# Changing a minibinder against a PTS subunit IIA

The starting design is a 64-residue minibinder, two helices joined by a loop, with no reliably predicted position on its target, the PTS lactose/cellobiose transporter subunit IIA from Paenibacillus. All structures and shifts in binding described here are computed, not measured.

Target sequence: MRENELEENELEENELVAVAMEIILHAGNARKLIDEAFQYAKSGDFTTPKIKMEEANAEIVEAHRAQTKLIQEEARGITHEPSLLFNHAQDTLMIVSSEMQTTKRLIEVLESLM

Starting binder: MSRRERARRILRRLLIQEIRDQREHIRRYFGAPSARSGSPRYEYNRAQAERYLRNLEELLELVQ

This is the structural model for those sequences.
């Protein structure tokens, strides 16, 4: 294998890992914000959770942007090898998005009890 | 049934379902050996998943 081809393959693998890490970081940040929203709601503050949930949504949007970059690269013929890390990142993003929607409902119902 | 009683029932049902789903997620992604185990991002996301589950469990205790 020529040195240039090996370097290009390493760069493509590093890009997939970098995108997966970006998704995982943003998903984790969203989860932290969701936790903060829960804590404020449990203490009887139903204004601050709305702000925290907006911030969590922004983190999820950033994770989706990172994922979209790879989809656009595949459409241009740039291919990436599958990885357990990237699959985990995608699944994590889907689950955190569901956690956000469920938490919104839980906080709304909790507010109605108080 | 009062509005308060209905809301409490809805909350309990949502919590039970979400707790079941979250336990399965944790088992699926953090319950077996993984080449990614021990990395800072893996542990960060594991900790956050467990915190979400604990928040749900605590809330269910409050509304039972």
């Amino acid at each position: 294998m020529r040195e240039n081809e090996l370097e290009e393959n390493e760069l493509e693998e590093n890009e997939l890992v970098a995108v997966a890490m970006e998704i995982i970081l943003h998903a984790g940040n969203a989860r932290k914000l969701i936790d903060e929203a829960f804590q404020y709601a449990k203490s009887g503050d139903f204004t601050t959770p709305k702000i925290k949930m907006e911030e969590a949504n922004a983190e999820i949007v950033e994770a989706h942007r990172a994922q979209t970059k790879l989809i656009q690269e595949e459409a241009r013929g740039i291919t990436h090898e599958p990885s357990l890390l990237f699959n985990h990142a995608q699944d994590t993003l889907m689950i955190v998005s569901s956690e956000m929607q469920t938490t919104k409902r839980l906080i709304e119902v909790l507010e109605s009890l108080m | 049934m009062s509005r308060r009683e209905r809301a409490r029932r809805i909350l309990r049902r949502l919590l039970i379902q979400e707790i079941r789903d979250q336990r399965e997620h944790i088992r699926r992604y953090f319950g077996a050996p993984s080449a990614r185990s021990g990395s800072p991002r893996y542990e960060y996301n594991r900790a956050q998943a467990e915190r979400y589950l604990r928040n749900l469990e605590e809330l269910l205790e409050l509304v039972q």

Each mutant is made from the best design so far, the incumbent, and compared with it. Changes always refer to the binder.

## Y29K and N55Y

Problem: How do a lysine in helix 1 and a tyrosine in helix 2 fare together?

Solution: The predicted effect is negative. Neither design has a dependable placement, so contacts cannot explain why.

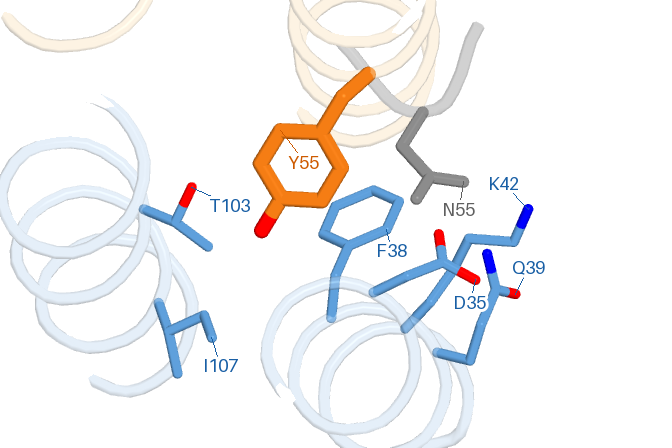
N55Y (old side chain gray, new orange) with target residues in blue, including Asp35, Phe38, Gln39 and Lys42. Dashes in these pictures mark polar contacts in a single prediction; only those that persist from model to model count as bonds in the text.

## N45W

Problem: What does a bulky tryptophan do in helix 2?

Solution: The prediction is about level, and the change is dropped. Trp45 lies against target Ile24, Ala27, Gly28, Arg31, His88 and Thr92, yet this broad contact brings no clear advantage.

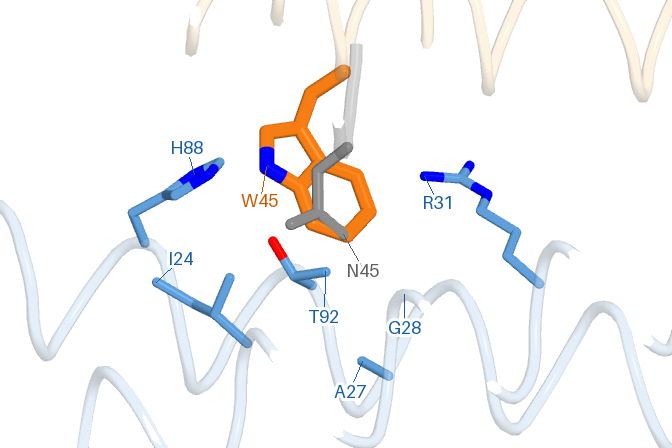
N45W with target Ile24, Arg31, His88 and Thr92.

## L11A, L15N and N45I

Problem: What if helix 1 loses two leucines while helix 2 gains an isoleucine?

Solution: The mutant comes out behind in the prediction. Its placement stays uncertain, and no single change can be blamed.

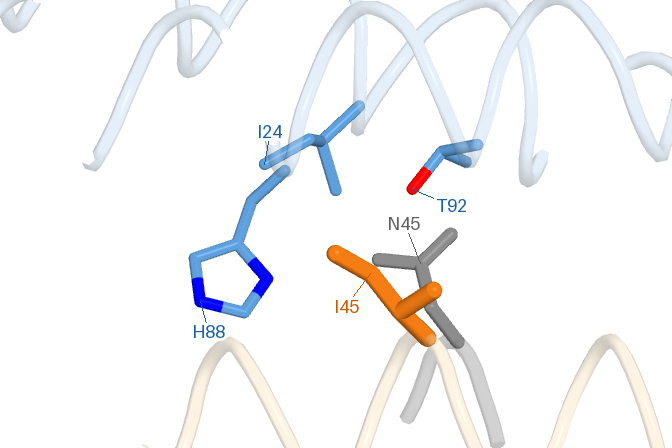
N45I, with the old binder laid onto the new pose, and target Ile24, His88 and Thr92.

## R41L

Problem: How does leucine compare with arginine early in helix 2?

Solution: It is expected to help, and this mutant becomes the incumbent. The binder now takes a defined position, with its Leu41 against target Met21, Ile24 and Leu25. This greasy patch probably suits leucine better than a charged side chain.

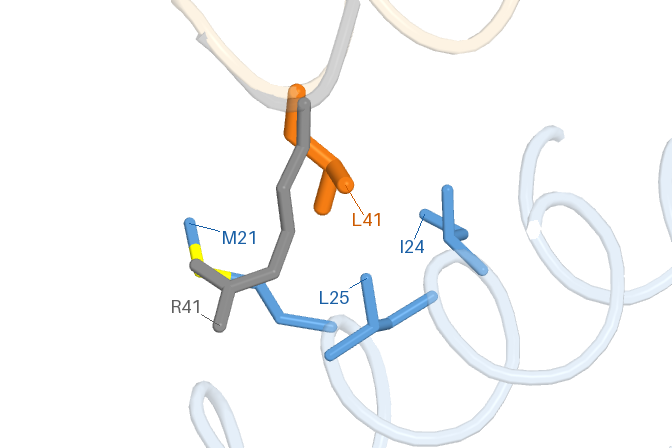
R41L with target Met21, Ile24 and Leu25.

## Y52H

Problem: What follows when histidine replaces this helix 2 tyrosine?

Solution: The predicted effect is strongly negative. Binder Tyr52 rested on target Ile34, Phe38 and Glu99, and the mutant cannot be placed reliably. The smaller, more polar ring probably covers that surface poorly.

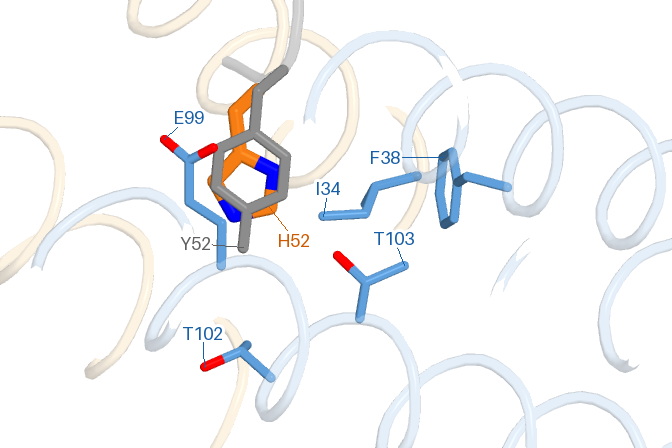
Y52H with target Ile34, Phe38 and Glu99.

## A49V

Problem: What happens when a helix 2 alanine grows into valine?

Solution: The change is expected to hurt. Binder Ala49 only grazed target Arg31, and with valine the placement becomes uncertain. Extra nonpolar bulk may be unwelcome beside that charge.

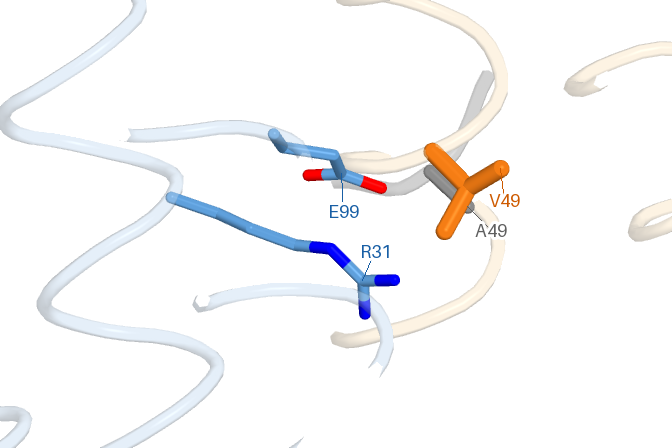
A49V with target Arg31 and Glu99.

## R36S, R51D and L59F

Problem: How does a loop serine fare alongside aspartate and phenylalanine in helix 2?

Solution: The trio falls behind in the prediction and loses its defined position. Previously, binder Arg36 touched target Leu85, binder Arg51 formed a salt bridge with target Asp35, and binder Leu59 met target Phe38 and Leu110. Two facing aspartates could repel, but that change is not tested alone.

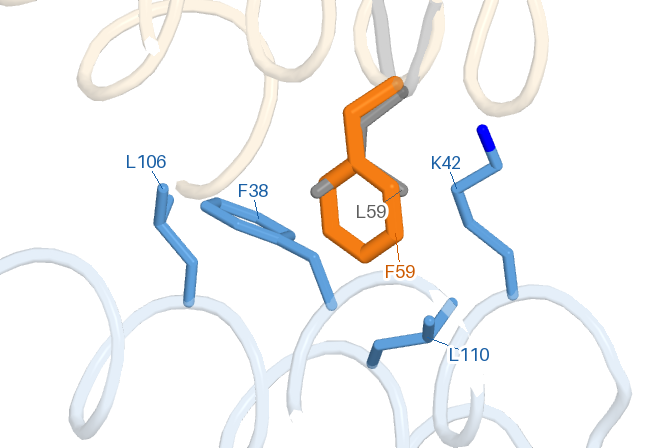
L59F with target Phe38, Lys42, Leu106 and Leu110.

## I10Y

Problem: What does tyrosine do in place of isoleucine in helix 1?

Solution: The predicted effect is positive, and I10Y is kept. Binder Ile10 had no lasting contact, whereas the tyrosine reaches target Val109. Its longer side chain plausibly covers more nonpolar surface.

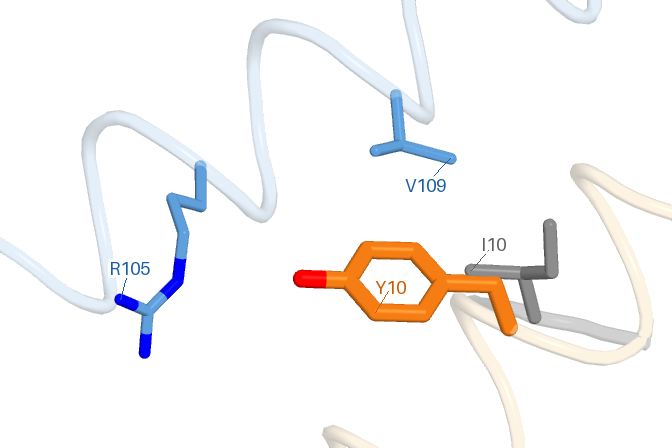
I10Y with target Arg105 and Val109.

## L15T and H25Y

Problem: What comes of putting threonine and tyrosine into helix 1?

Solution: The pair comes out ahead in the prediction and joins the incumbent. Binder Leu15 sat against target Leu106, which threonine only brushes. Binder His25 skimmed target Ile95, whereas tyrosine packs against target Ile95 and Arg31 and hydrogen-bonds to the latter.

Elsewhere, binder Asn45 gains hydrogen bonds to target Arg31 and the Ile24 backbone, and binder Leu59 meets target Leu106. The tyrosine may contribute, but the two changes cannot be separated.

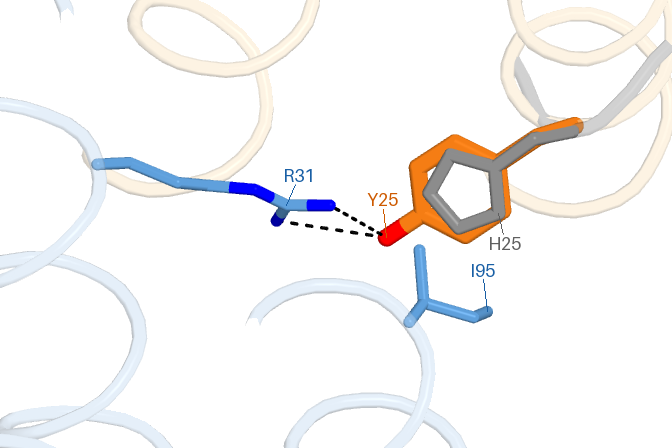
H25Y with target Arg31 and Ile95.

## A7I, Y44E and A49T

Problem: How does isoleucine in helix 1 fare with glutamate and threonine in helix 2?

Solution: Together they are expected to help, and all are carried forward. Binder Ala7 lightly touched target Val109, Ser112 and Leu113, while isoleucine settles onto Leu113. Binder Thr49 hydrogen-bonds to target Arg31, which alanine only grazed, and binder Asn45 gains contact with target His88.

There are losses too. Binder Tyr44 lay on target Gly28 and hydrogen-bonded to target Asn29, but glutamate finds no steady partner. Binder Tyr25 lets go of target Arg31, and binder Tyr29 loses its hydrogen bond to target Asp91. The credit belongs to the combination.

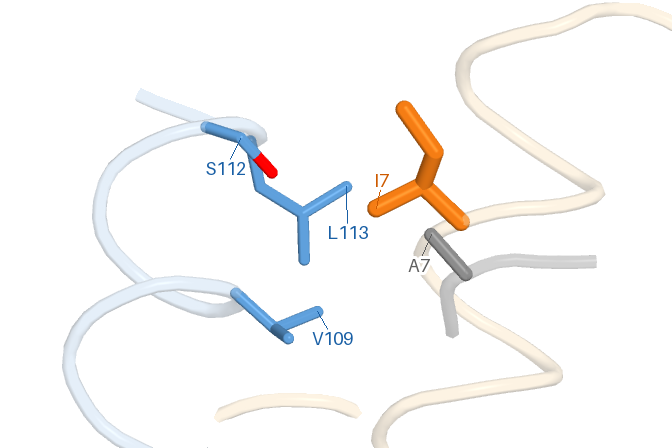
A7I with target Val109, Ser112 and Leu113.

## Y10W

Problem: What does a larger aromatic do at this helix 1 position?

Solution: It comes out behind in the prediction. Tryptophan contacts target Val109 and Arg105 but lacks tyrosine's hydrogen bond to that arginine, which suggests the hydroxyl is worth more than extra ring area.

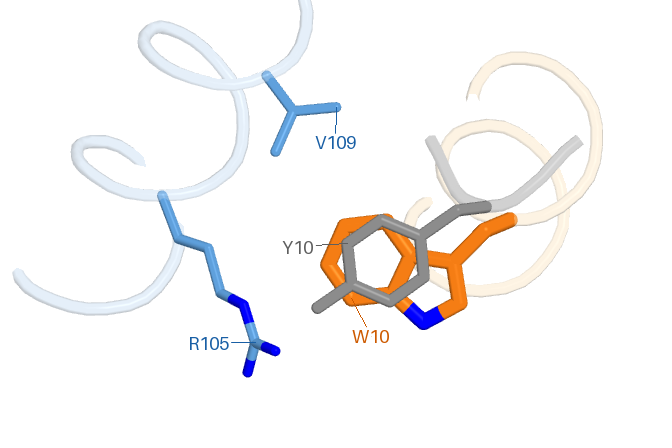
Y10W with target Arg105 and Val109.

## I7M and Y52W

Problem: What if helix 1 takes a methionine and helix 2 a tryptophan?

Solution: The pair is expected to hurt badly. Binder residue 7 moves from target Leu113 to Val109, and binder residue 52 trades target Phe38 for Thr103 while keeping Glu99. New contacts from binder Tyr29 to target Asp91 and binder Leu59 to target Phe38 apparently do not compensate. Either change could be responsible.

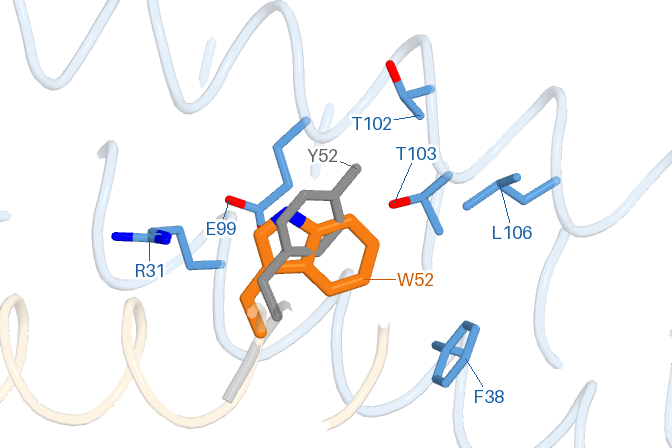
Y52W with target Phe38, Glu99 and Thr103.

## Y52A

Problem: What is the effect of trimming this helix 2 side chain to a methyl group?

Solution: The mutant lands far behind in the prediction. Without the ring that lay on target Phe38 and Glu99, the binder has no reliable position. As with histidine, this suggests the tyrosine is an anchor.

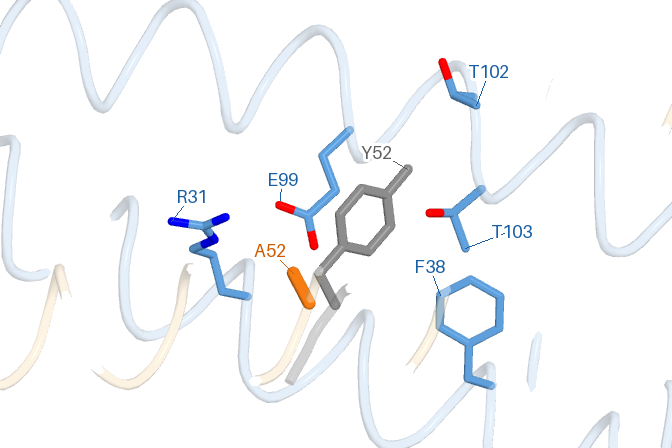
Y52A with target Phe38 and Glu99.

## T49V

Problem: How does valine compare with the similarly shaped threonine in helix 2?

Solution: The predicted effect is negative and large. The hydrogen bond to target Arg31 disappears, leaving faint contact with that residue and target Glu99. Binder Arg51 also stops packing against target Asp35, although binder Arg36 and Leu59 gain target Leu84 and Phe38, respectively. Since valine swaps a hydroxyl for a methyl, polarity probably matters here, consistent with A49V.

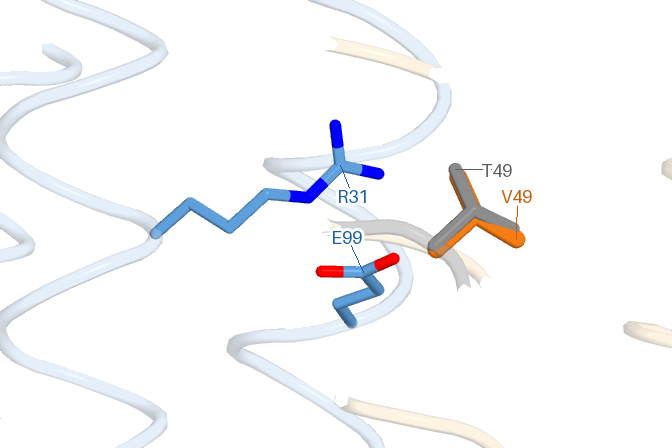
T49V with target Arg31 and Glu99.

## Y29K, Y52F and L62M

Problem: What results from lysine in helix 1 plus phenylalanine and methionine in helix 2?

Solution: The set is expected to hurt. Binder residue 29 loses its light touch on target His88 and Asp91. Phenylalanine keeps target Phe38 and Glu99 and adds Thr102. Methionine only skims target Ala41, Lys42 and Leu110, where leucine packed against Leu110. Binder Leu56 and Leu59 gain target Phe38, but binder Leu41 loses target Met21. No single cause stands out.

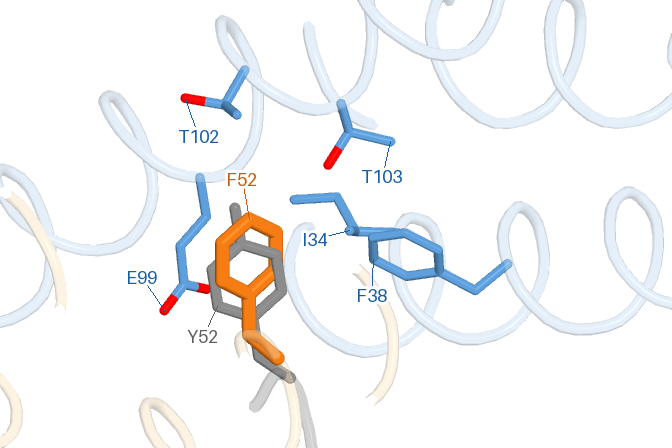
Y52F with target Phe38, Glu99 and Thr102.

## L62M

Problem: What does this methionine near the end of helix 2 do alone?

Solution: The predicted effect is roughly neutral, so the incumbent stays. Contact moves from target Leu110 to Lys42. The preceding setback therefore probably involved Y29K, Y52F or an interplay among the changes.

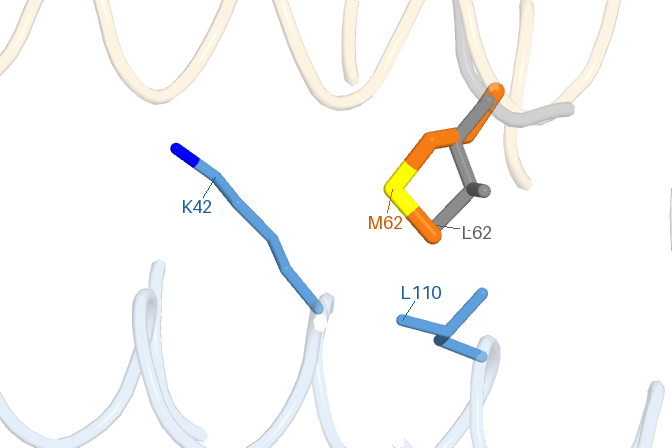
L62M with target Lys42 and Leu110.

## Y29K, R51K and Y52F

Problem: How do Y29K and Y52F fare with a lysine replacing arginine in helix 2?

Solution: The prediction puts this mutant far behind. Binder Lys29 brushes target Met94 instead of His88 and Asp91. Binder Lys51 keeps the salt bridge to target Asp35 but not arginine's packing, while binder Phe52 adds target Ile34 and Thr102 to Phe38 and Glu99.

The binder also shifts. Its Arg4 and Ile7 release target Leu113, which its Arg12 takes up, and its Thr15 and Ile16 meet target Val109. This rearrangement may explain the cost, but it cannot be traced to one change.

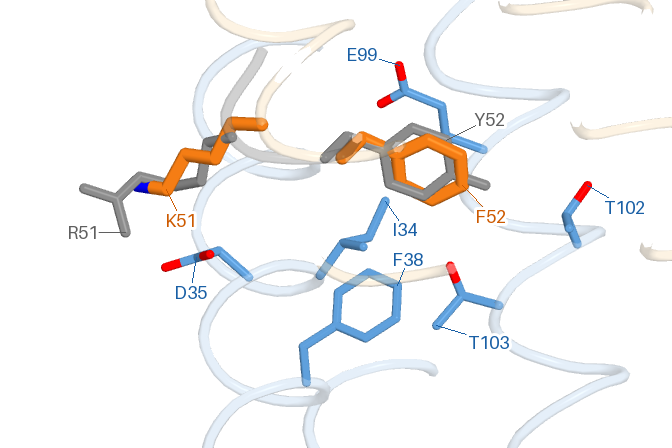
Y52F and R51K with target Ile34, Asp35, Phe38, Glu99 and Thr102.

## What this target wants from a binder

The best design carries A7I, I10Y, L15T, H25Y, R41L, Y44E and A49T. It comes out far ahead of the start in the prediction, with a confidently modelled interface.

Final binder: MSRRERIRRYLRRLTIQEIRDQREYIRRYFGAPSARSGSPLYEENRAQTERYLRNLEELLELVQ

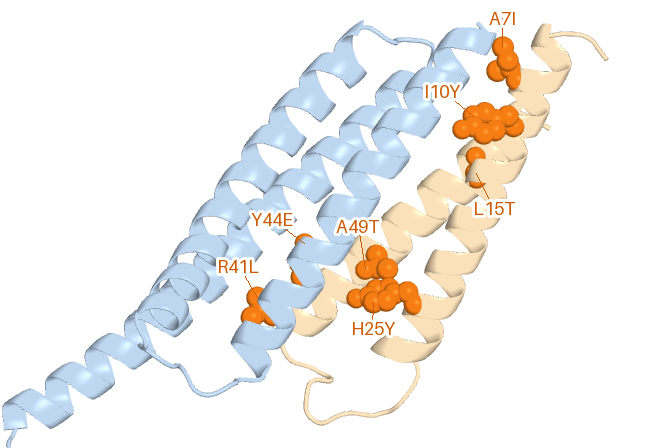
The final complex, with the target pale blue, the binder pale orange and side chains that differ from the start as orange spheres.

On binder helix 2, the predictions most clearly favor leucine at 41 for target Met21 and Ile24, threonine's hydroxyl at 49 for target Arg31, and tyrosine at 52 for target Phe38 and Glu99. Polar contacts accompany them: binder Asn45 bonds to target Arg31, binder Asn55 bonds to target Asp35, Gln39 and Lys42, and binder Arg51 and Glu58 form salt bridges with target Asp35 and Lys42, respectively.

On helix 1, they favor tyrosine at 10 for target Arg105 and Val109. Binder Tyr25 covers target Ile95, while binder Ile7, Leu11 and Leu14 join Leu59 and Leu62 along the target's nonpolar strip of Leu106, Val109, Leu110 and Leu113, though their individual worth is less certain.

The predictions disfavor histidine or alanine at binder position 52, valine at 49, tryptophan at 10 and arginine at 41. Overall, they reward side chains that match the local chemistry more than those that simply touch more of the target.